Scientist: What makes this surface hard to bind? I see several arginines crowded around small nonpolar patches, with an exposed phenylalanine nearby.

Colleague: That mixture is the problem. The arginines call for negative charge, while the alanines and the phenylalanine call for nonpolar side chains, so a binder has to place each kind in the right spot. The target is methylated-DNA--protein-cysteine methyltransferase from Paenibacillus, a member of a family that repairs alkylated DNA. Everything we discuss, structures and outcomes alike, is computed, and no experiment has checked it.

Scientist: Here are the two chains.

Target sequence: MNAPEAPNRLYWCELSLEDRRMIIAATERGLCFVSLMAEPYEELLAWAGRRLPGVVPAEDPAVMAEYARQIAEYFAEERTAFTVPIDYIGTPFQQSVWKAVAAIPYGEVRSYADIAAAAGSPRAVRAVGAANGANPIPIVVPCHRVIGTNGTLTGYRGGMKLKEKLLTLEGFAGYKAVGHERFRF

Starting binder, 68 residues: DLDEFLETLEELMEAFVSGKISREEFIRKAAEVLEEAKKVDPDIAEDLADFLYNNLPSIYKAVMRRMQ

A model of the two together, with the target as the first chain:
């Protein structure tokens, strides 16, 4: 069965970061969804319909304000760690993976095998890749910090360009021409 | 284990996407994989179902319907 209490409410708001429109959503327990796709509200509805059947999303920028502020600060390079509560909505295995991913520090990376070990399932490297790709809270749960090749058919859902942008923002080695170049996401 | 079931499902998905097996053959075989996983561990079956949903959402419903 789910957690001791299934959430009854799903709040959301829009974020405009640069010229990208995003939607973030939270239950009474914490942040549970960050959009990555071109149609962010449709993305939210599809996810919520599967994971929170019967719960109707309610737009509430005031409830979402602290979540939105921290995400904006991350993109402004004013924040390197999130302190908002997270509501991990997924299978028990997915939650174990996402919690291990959430522990990866800003500016660091881990392999899929590292995450499998940290999640308590060291032989489940392929499944970790699938769980990492299914992460509903990208950016805040930093699936972009998991790198390497696995044999799964799923890739990074936000695309390799977004992954590269986030790693570059965090100062990970590669291709930044200017160390403090600000990405207008 | 979870990785073995997932590998089997991924191979079926690749065969379906590439046209080597039909939609109906995929649905039948994917349902068999999920049913076998459910007998071993219902949590494994749930992980496989979510993986299928995330990658083939329209076919996911047909697979779940065939299981019951």
């Amino acid at each position: 069965m789910n957690a001791p209490e299934a959430p009854n409410r799903l709040y959301w708001c829009e974020l405009s970061l640069e010229d990208r429109r995003m939607i973030i959503a939270a239950t009474e327990r914490g942040l549970c969804f960050v959009s990555l796709m071109a149609e962010p509200y449709e993305e939210l509805l599809a996810w919520a319909g599967r994971r929170l059947p019967g719960v109707v999303p309610a737009e509430d920028p005031a409830v979402m304000a602290e979540y939105a502020r921290q995400i904006a600060e991350y993109f402004a390079e004013e924040r390197t760690a999130f302190t908002v509560p997270i509501d991990y909505i997924g299978t028990p295995f997915q939650q174990s993976v996402w919690k291990a991913v959430a522990a990866i520090p800003y500016g660091e990376v881990r392999s899929y095998a590292d995450i499998a070990a940290a999640a308590g399932s060291p032989r489940a490297v392929r499944a970790v890749g699938a769980a990492n790709g299914a992460n509903p809270i990208p950016i805040v749960v930093p699936c972009h910090r998991v790198i390497g090749t696995n044999g799964t058919l799923t890739g990074y859902r936000g695309g390799m360009k977004l992954k590269e942008k986030l790693l570059t923002l965090e100062g990970f080695a590669g291709y930044k021409a200017v160390g403090h170049e600000r990405f207008r996401f | 284990d979870l990785d073995e079931f997932l590998e089997t499902l991924e191979e079926l998905m690749e065969a379906f996407v590439s046209g080597k097996i039909s939609r109906e053959e995929f649905i039948r075989k994917a349902a068999e994989v999920l049913e076998e996983a459910k007998k071993v561990d219902p949590d494994i079956a749930e992980d496989l179902a979510d993986f299928l949903y995330n990658n083939l959402p329209s076919i996911y419903k047909a697979v779940m319907r065939r299981m019951q």

Scientist: How does this starting binder sit on the target?

Colleague: Helices 1 and 3 do most of the work. On helix 1, Leu2 packs against the target's Phe93 and Ala127, Asp3 hydrogen-bonds to the target backbone at 125 to 127, and Glu10 forms a salt bridge with the target's Arg126. On helix 3, Asp50 forms salt bridges with the target's Arg50 and Arg51 and hydrogen-bonds to its Gln94. Nearby, Asp47 hydrogen-bonds to the target's Thr91 and Phe51 packs on its Ala130. From helix 4, Tyr60 hydrogen-bonds to the target's Arg50.

Scientist: Start with that last one. What does Tyr60Trp do?

Colleague: It is predicted to bind about the same, so the starting design remains the reference. Tyr60 loses its hydrogen bond to the target's Arg50, and Trp60 packs against that arginine instead. Both are large aromatic residues, which may be why the swap costs little.

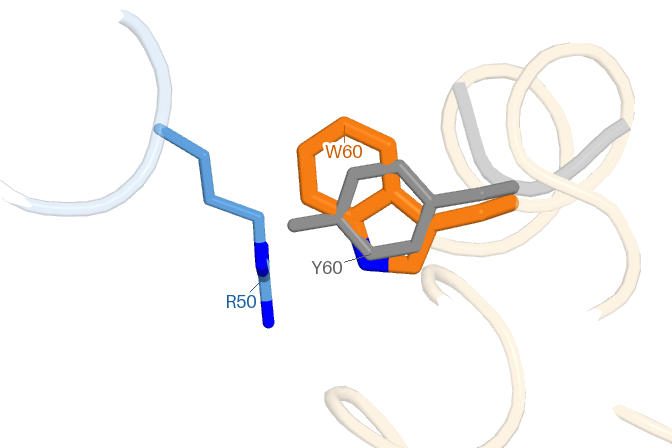
Close-up of Tyr60Trp on the binder, old side chain in gray and new one in orange, with the target's Arg50 in blue. Each close-up shows one of several predicted models, with close polar atoms joined by dashes; some don't hold up in repeat predictions, and the text doesn't count them.

Scientist: Next is Ala49Asn, on helix 3 beside Asp50. Does a polar side chain help there?

Colleague: No change is predicted, and the start is kept. Both Ala49 and Asn49 only graze the target's Arg50. Asn is polar but uncharged, so it probably offers an arginine little that alanine does not.

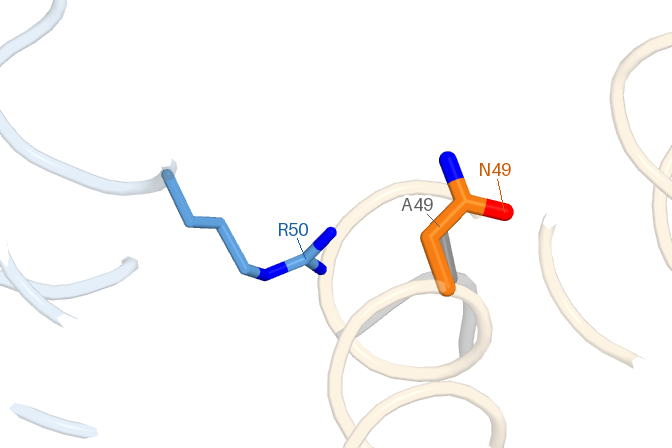
Close-up of Ala49Asn on the binder, with the target's Arg50.

Scientist: The following round joins four mutations: Leu2Phe + Asp43Glu + Tyr53Ala + Tyr60Leu. What happens?

Colleague: The combination is predicted to bind far worse, and it is dropped. The binder can no longer be placed reliably on the target, so there are no new contacts to read. Before the change, Leu2 packed on the target's Phe93 and Ala127, while Tyr53 and Tyr60 both touched its Arg50. Losing two aromatic residues near that arginine may contribute, but the round cannot separate the four.

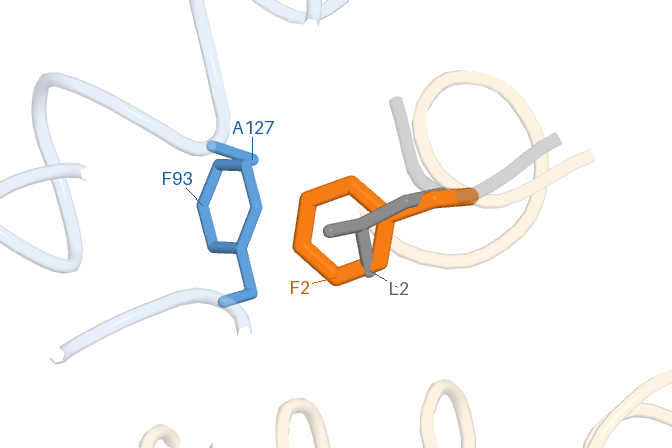
Close-up of Leu2Phe, laid onto the earlier design's pose, with the target's Phe93 and Ala127.

Scientist: And Leu2Met + Glu7Arg + Glu46Arg + Asp50Asn?

Colleague: This too is predicted to bind far worse, and the start stays in place. Again no trustworthy pose emerges. In the starting design, Glu7 packs on the target's Arg126, Glu46 on its Thr91, and Asp50 pairs with its Arg50 and Arg51. The set removes three negative charges and adds two positive ones facing an arginine-rich surface, so repulsion is a likely factor, though no single mutation can be blamed.

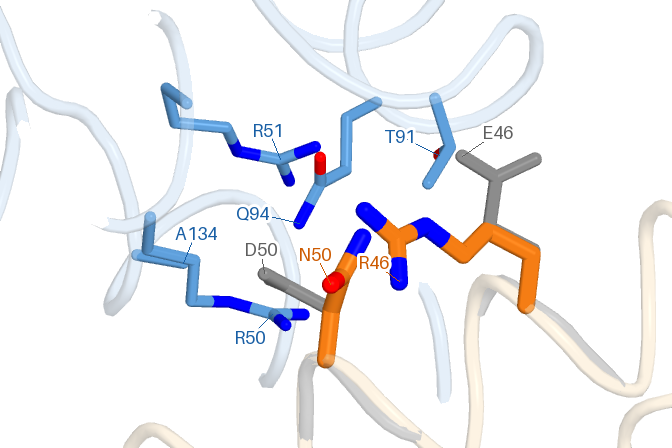
Close-up of Asp50Asn and Glu46Arg, laid onto the earlier design's pose, with the target's Arg50, Arg51, Thr91, Gln94 and Ala134.

Scientist: Now a single mutation, Phe51His, in the middle of helix 3.

Colleague: It is predicted to bind better, and it becomes the best design so far. His51 still packs on the target's Ala130, as Phe51 did, and the binder's Leu6 now reaches that alanine too. Yet some contacts made by Asp47, Asp50 and Tyr60 disappear, so the contacts alone don't explain the gain.

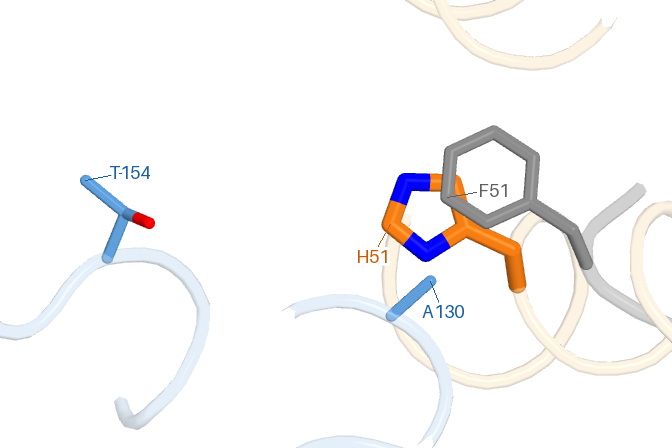
Close-up of Phe51His on the binder, with the target's Ala130 and Thr154.

Scientist: With His51 carried forward, what about Leu6Val + Asp47Ile?

Colleague: The pair is predicted to bind far better, and both mutations are kept. Asp47 had been hydrogen-bonding to the target's Thr91; Ile47 packs on its Phe93 and Gln94 instead. Val6 keeps Leu6's contacts with the target's Arg126 and Ala127 but gives up Ala130. Elsewhere, Glu7 gains a salt bridge with the target's Arg126. A nonpolar side chain plausibly suits Phe93 better than a charged one, but the two mutations were not tested apart.

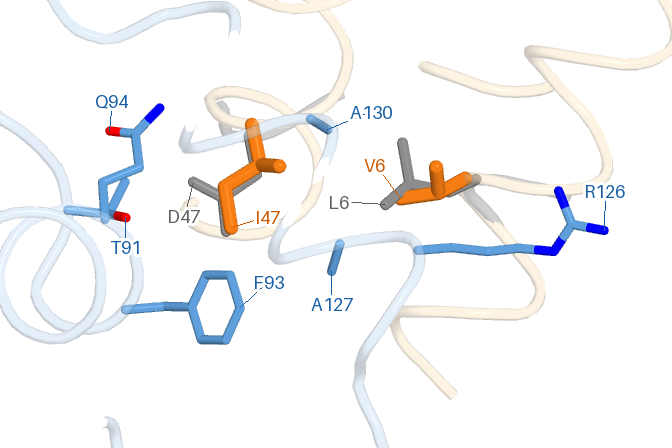
Close-up of Leu6Val and Asp47Ile on the binder, with the target's Thr91, Phe93, Gln94, Arg126, Ala127 and Ala130.

Scientist: On top of that comes Lys20Arg + Glu46Ile + Ala49Asp + Asn54Val. How does it fare?

Colleague: It is predicted to bind better, and all four are carried forward. Asp49 forms salt bridges with the target's Arg50 and Arg51, where Ala49 made no steady contact. Ile46 still packs on the target's Thr91 but gives up Glu46's salt bridge with Arg51. Val54 keeps the packing on the target's Arg157 without Asn54's hydrogen bonds, and residue 20 touches nothing before or after. The new charge at 49 is a reasonable candidate for the gain, but it remains one of four changes.

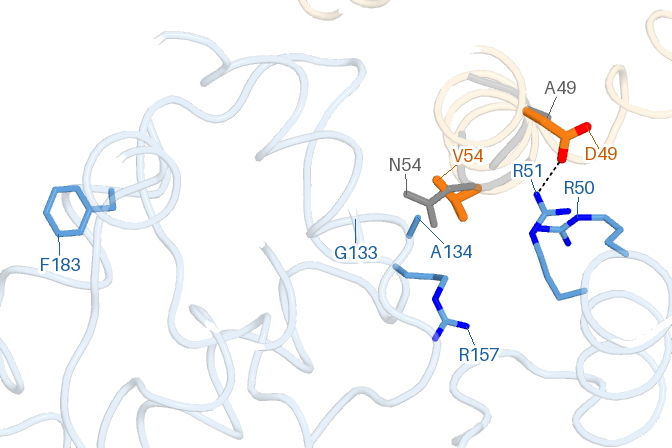
Close-up of Asn54Val and Ala49Asp on the binder, with the target's Arg50, Arg51, Gly133, Ala134, Arg157 and Phe183.

Scientist: Then Glu10Asp + Asp43Lys + Ile46Glu + Val54Ala, which puts glutamate back at 46.

Colleague: That set is predicted to bind worse, so the best design so far is unchanged. Many contacts survive: Asp10 keeps the salt bridge with the target's Arg126, Glu46 regains one with Arg51, and Ala54 still packs on Arg157. Lys43 shifts from the target's Thr91 to its Pro92. Adding a positive charge near this surface may hurt, but the contacts don't settle which mutation matters.

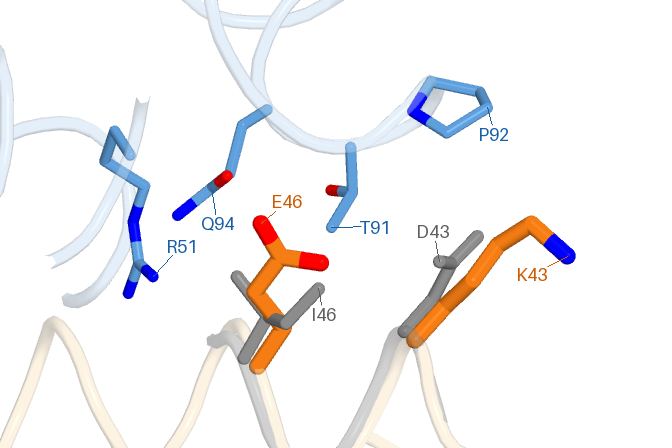
Close-up of Ile46Glu and Asp43Lys on the binder, with the target's Arg51, Thr91, Pro92 and Gln94.

Scientist: Position 46 again, now alone: Ile46Trp.

Colleague: It is predicted to bind about the same, and Ile46 stays. Trp46 touches more of the target than Ile46, which packs only on Thr91. It adds packing on Arg51 and Gly90 and a hydrogen bond to Gln94, while its backbone hydrogen-bonds to Arg51. Those additions bring no predicted gain, and the contacts don't show why.

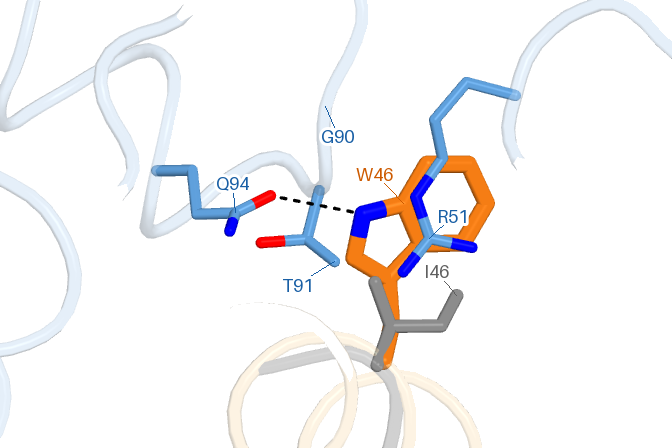
Close-up of Ile46Trp on the binder, with the target's Arg51, Gly90, Thr91 and Gln94.

Scientist: What about Asp3Val + Glu10Leu + Asp50Ser + Tyr53Met?

Colleague: The group is predicted to bind far worse and is set aside. Val3 loses Asp3's hydrogen bonds to the target backbone at Arg126 and Ala127. Leu10 still packs on the target's Arg126 but cannot form the salt bridge, and Ser50 keeps only hydrogen bonds to Arg51 and Gln94. Met53 holds on to the target's Ala46 but lets go of Arg50. Three negative charges vanish opposite arginines, which probably matters, although their shares can't be divided.

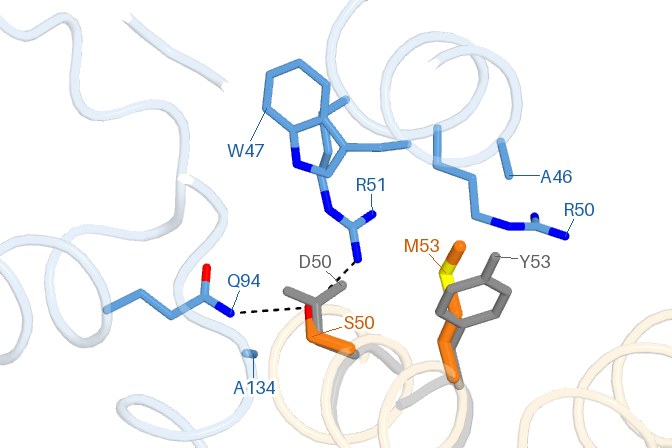
Close-up of Asp50Ser and Tyr53Met on the binder, with the target's Ala46, Trp47, Arg50, Arg51, Gln94 and Ala134.

Scientist: Asp50Glu keeps the charge. Is that enough?

Colleague: Not quite: it is predicted to bind worse, and Asp50 is retained. Glu50 preserves the salt bridges with the target's Arg50 and Arg51 but loses the hydrogen bond to Gln94 and the packing on Ala134. The longer side chain seems to fit less well here, even with its charge intact.

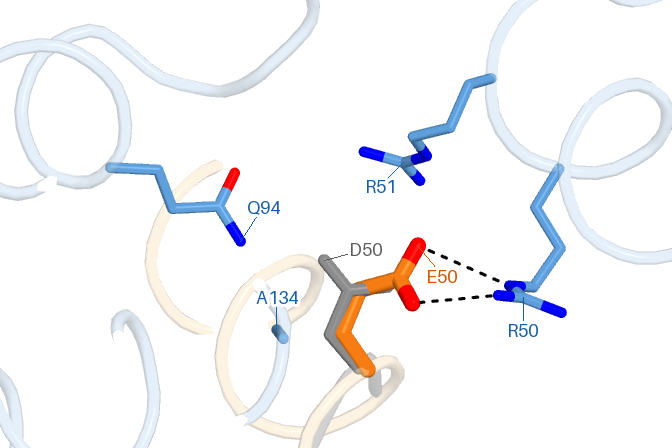
Close-up of Asp50Glu on the binder, with the target's Arg50, Arg51, Gln94 and Ala134.

Scientist: Try the same swap at the start of helix 1, then: Asp3Glu.

Colleague: There the prediction is about the same, and Asp3 stays. Glu3 still packs on the target's Ala124 and Arg126 and hydrogen-bonds to the backbone at Arg126 and Ala127, adding Val125. With charge and contacts both preserved, the extra length appears to be tolerated.

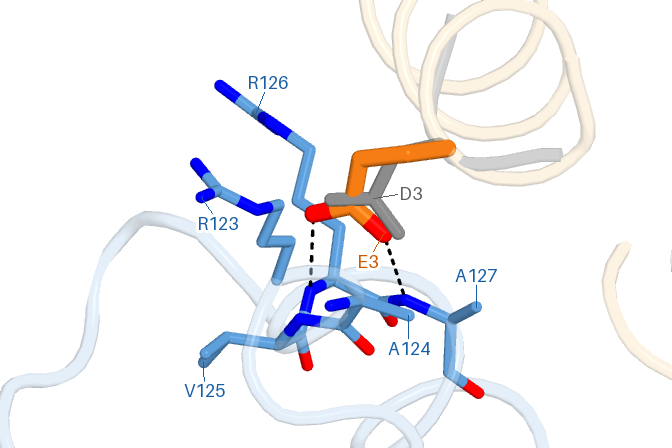
Close-up of Asp3Glu on the binder, with the target's Arg123, Ala124, Val125, Arg126 and Ala127.

Scientist: Next, Leu2His + Ile46Val + Asp50Ser + Val54Glu.

Colleague: This one is predicted to bind far worse, and nothing from it is kept. The binder has no dependable placement, so only the lost contacts can be named: Leu2 on the target's Phe93 and Ala127, Ile46 on Thr91, Val54 on Arg157, and Asp50 with Arg50, Arg51 and Gln94. Losing the charge at 50 is a plausible contributor, but four changes arrived together.

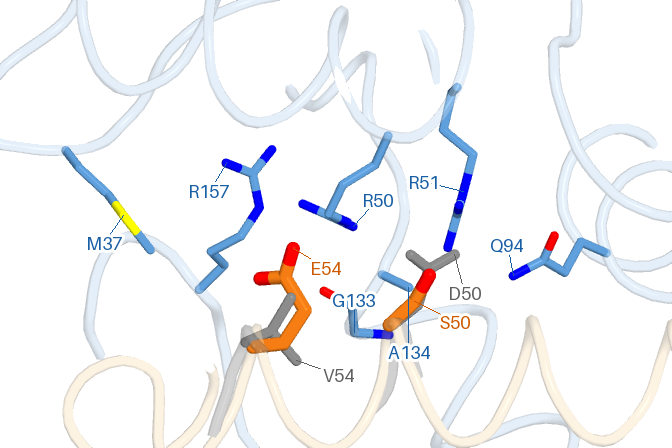
Close-up of Val54Glu and Asp50Ser, laid onto the earlier design's pose, with the target's Met37, Arg50, Arg51, Gln94, Gly133, Ala134 and Arg157.

Scientist: And Lys39Arg, on helix 2?

Colleague: It is predicted to bind about the same, so Lys39 remains. Neither side chain makes steady contact with the target, and the positive charge is unchanged.

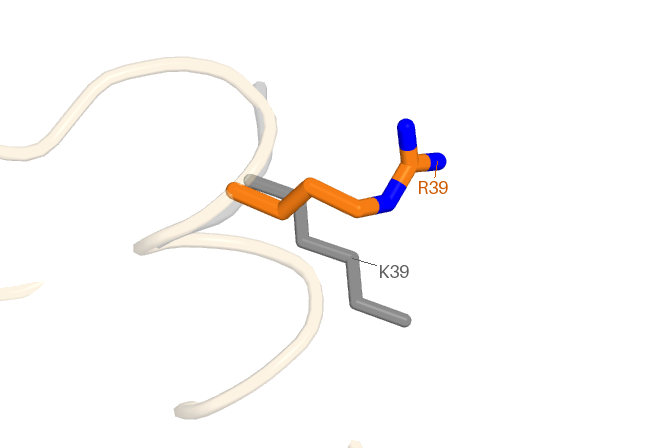
Close-up of Lys39Arg on the binder, with no target residue close enough to be drawn.

Scientist: Back to position 50, with the charge reversed: Asp50Arg.

Colleague: It is predicted to bind far worse, and Asp50 stays. The binder's Arg50 still packs on the target's Ala134, but it now sits close to the target's own Arg50. Like charges repel, which probably explains much of the drop. The binder's Asp49 also loses its salt bridge with the target's Arg51, and Tyr60 its packing on the target's Arg50.

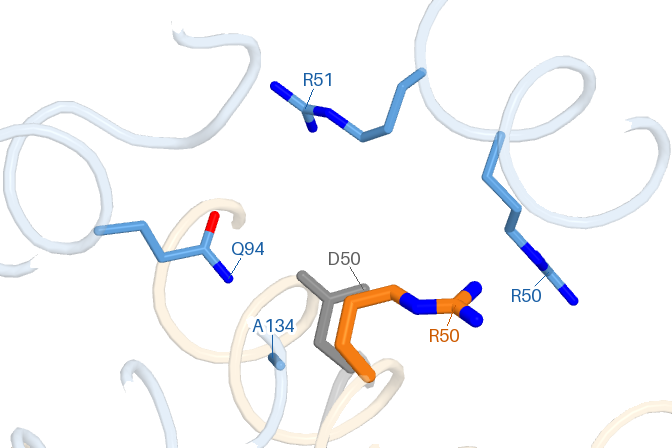
Close-up of Asp50Arg on the binder, with the target's Arg50, Arg51, Gln94 and Ala134.

Scientist: Which design stands at the end, and how does it compare with the start?

Colleague: The best overall carries Phe51His, Leu6Val, Asp47Ile, Lys20Arg, Glu46Ile, Ala49Asp and Asn54Val. It is predicted to bind far better than the start, with a confidently placed interface.

Final binder: DLDEFVETLEELMEAFVSGRISREEFIRKAAEVLEEAKKVDPDIAIILDDHLYVNLPSIYKAVMRRMQ

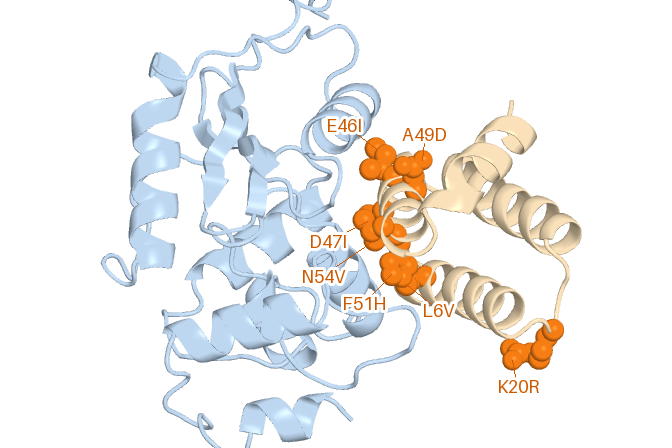
The whole final complex, target in pale blue and binder in pale orange, with the side chains that differ from the start as orange spheres.

Scientist: So what does this target want from a binder?

Colleague: The predictions favor negative charge facing the arginines. Position 50 is the clearest case: aspartate is best there, glutamate is worse, and arginine is far worse, each tested alone. Aspartate at 49 joins it against the target's Arg50 and Arg51, though its benefit was seen only in a group, and uncharged asparagine there changed nothing. On helix 1, position 3 accepts aspartate or glutamate, and an acid at 10 pairs with the target's Arg126.

Scientist: And the nonpolar side?

Colleague: Isoleucine at 47 looks well suited to the target's Phe93, and valine at 6 arrived with it, so they share that credit. Leucine at 2 covers Phe93 and Ala127; each replacement came in a group that failed badly, so keeping it is the cautious choice. Histidine at 51 is favored over phenylalanine on its own evidence. Position 46 tolerates isoleucine or tryptophan, and valine at 54 packs on the target's Arg157. An aromatic residue at 60 serves Arg50, whether tyrosine or tryptophan.

Scientist: What should a designer avoid?

Colleague: Above all, positive charge at position 50, and, with less certainty, at 7, 43 and 46. It also seems unwise to remove the acids that face arginines, or to assume that more contacts mean tighter predicted binding, since Trp46 gained several and no improvement followed.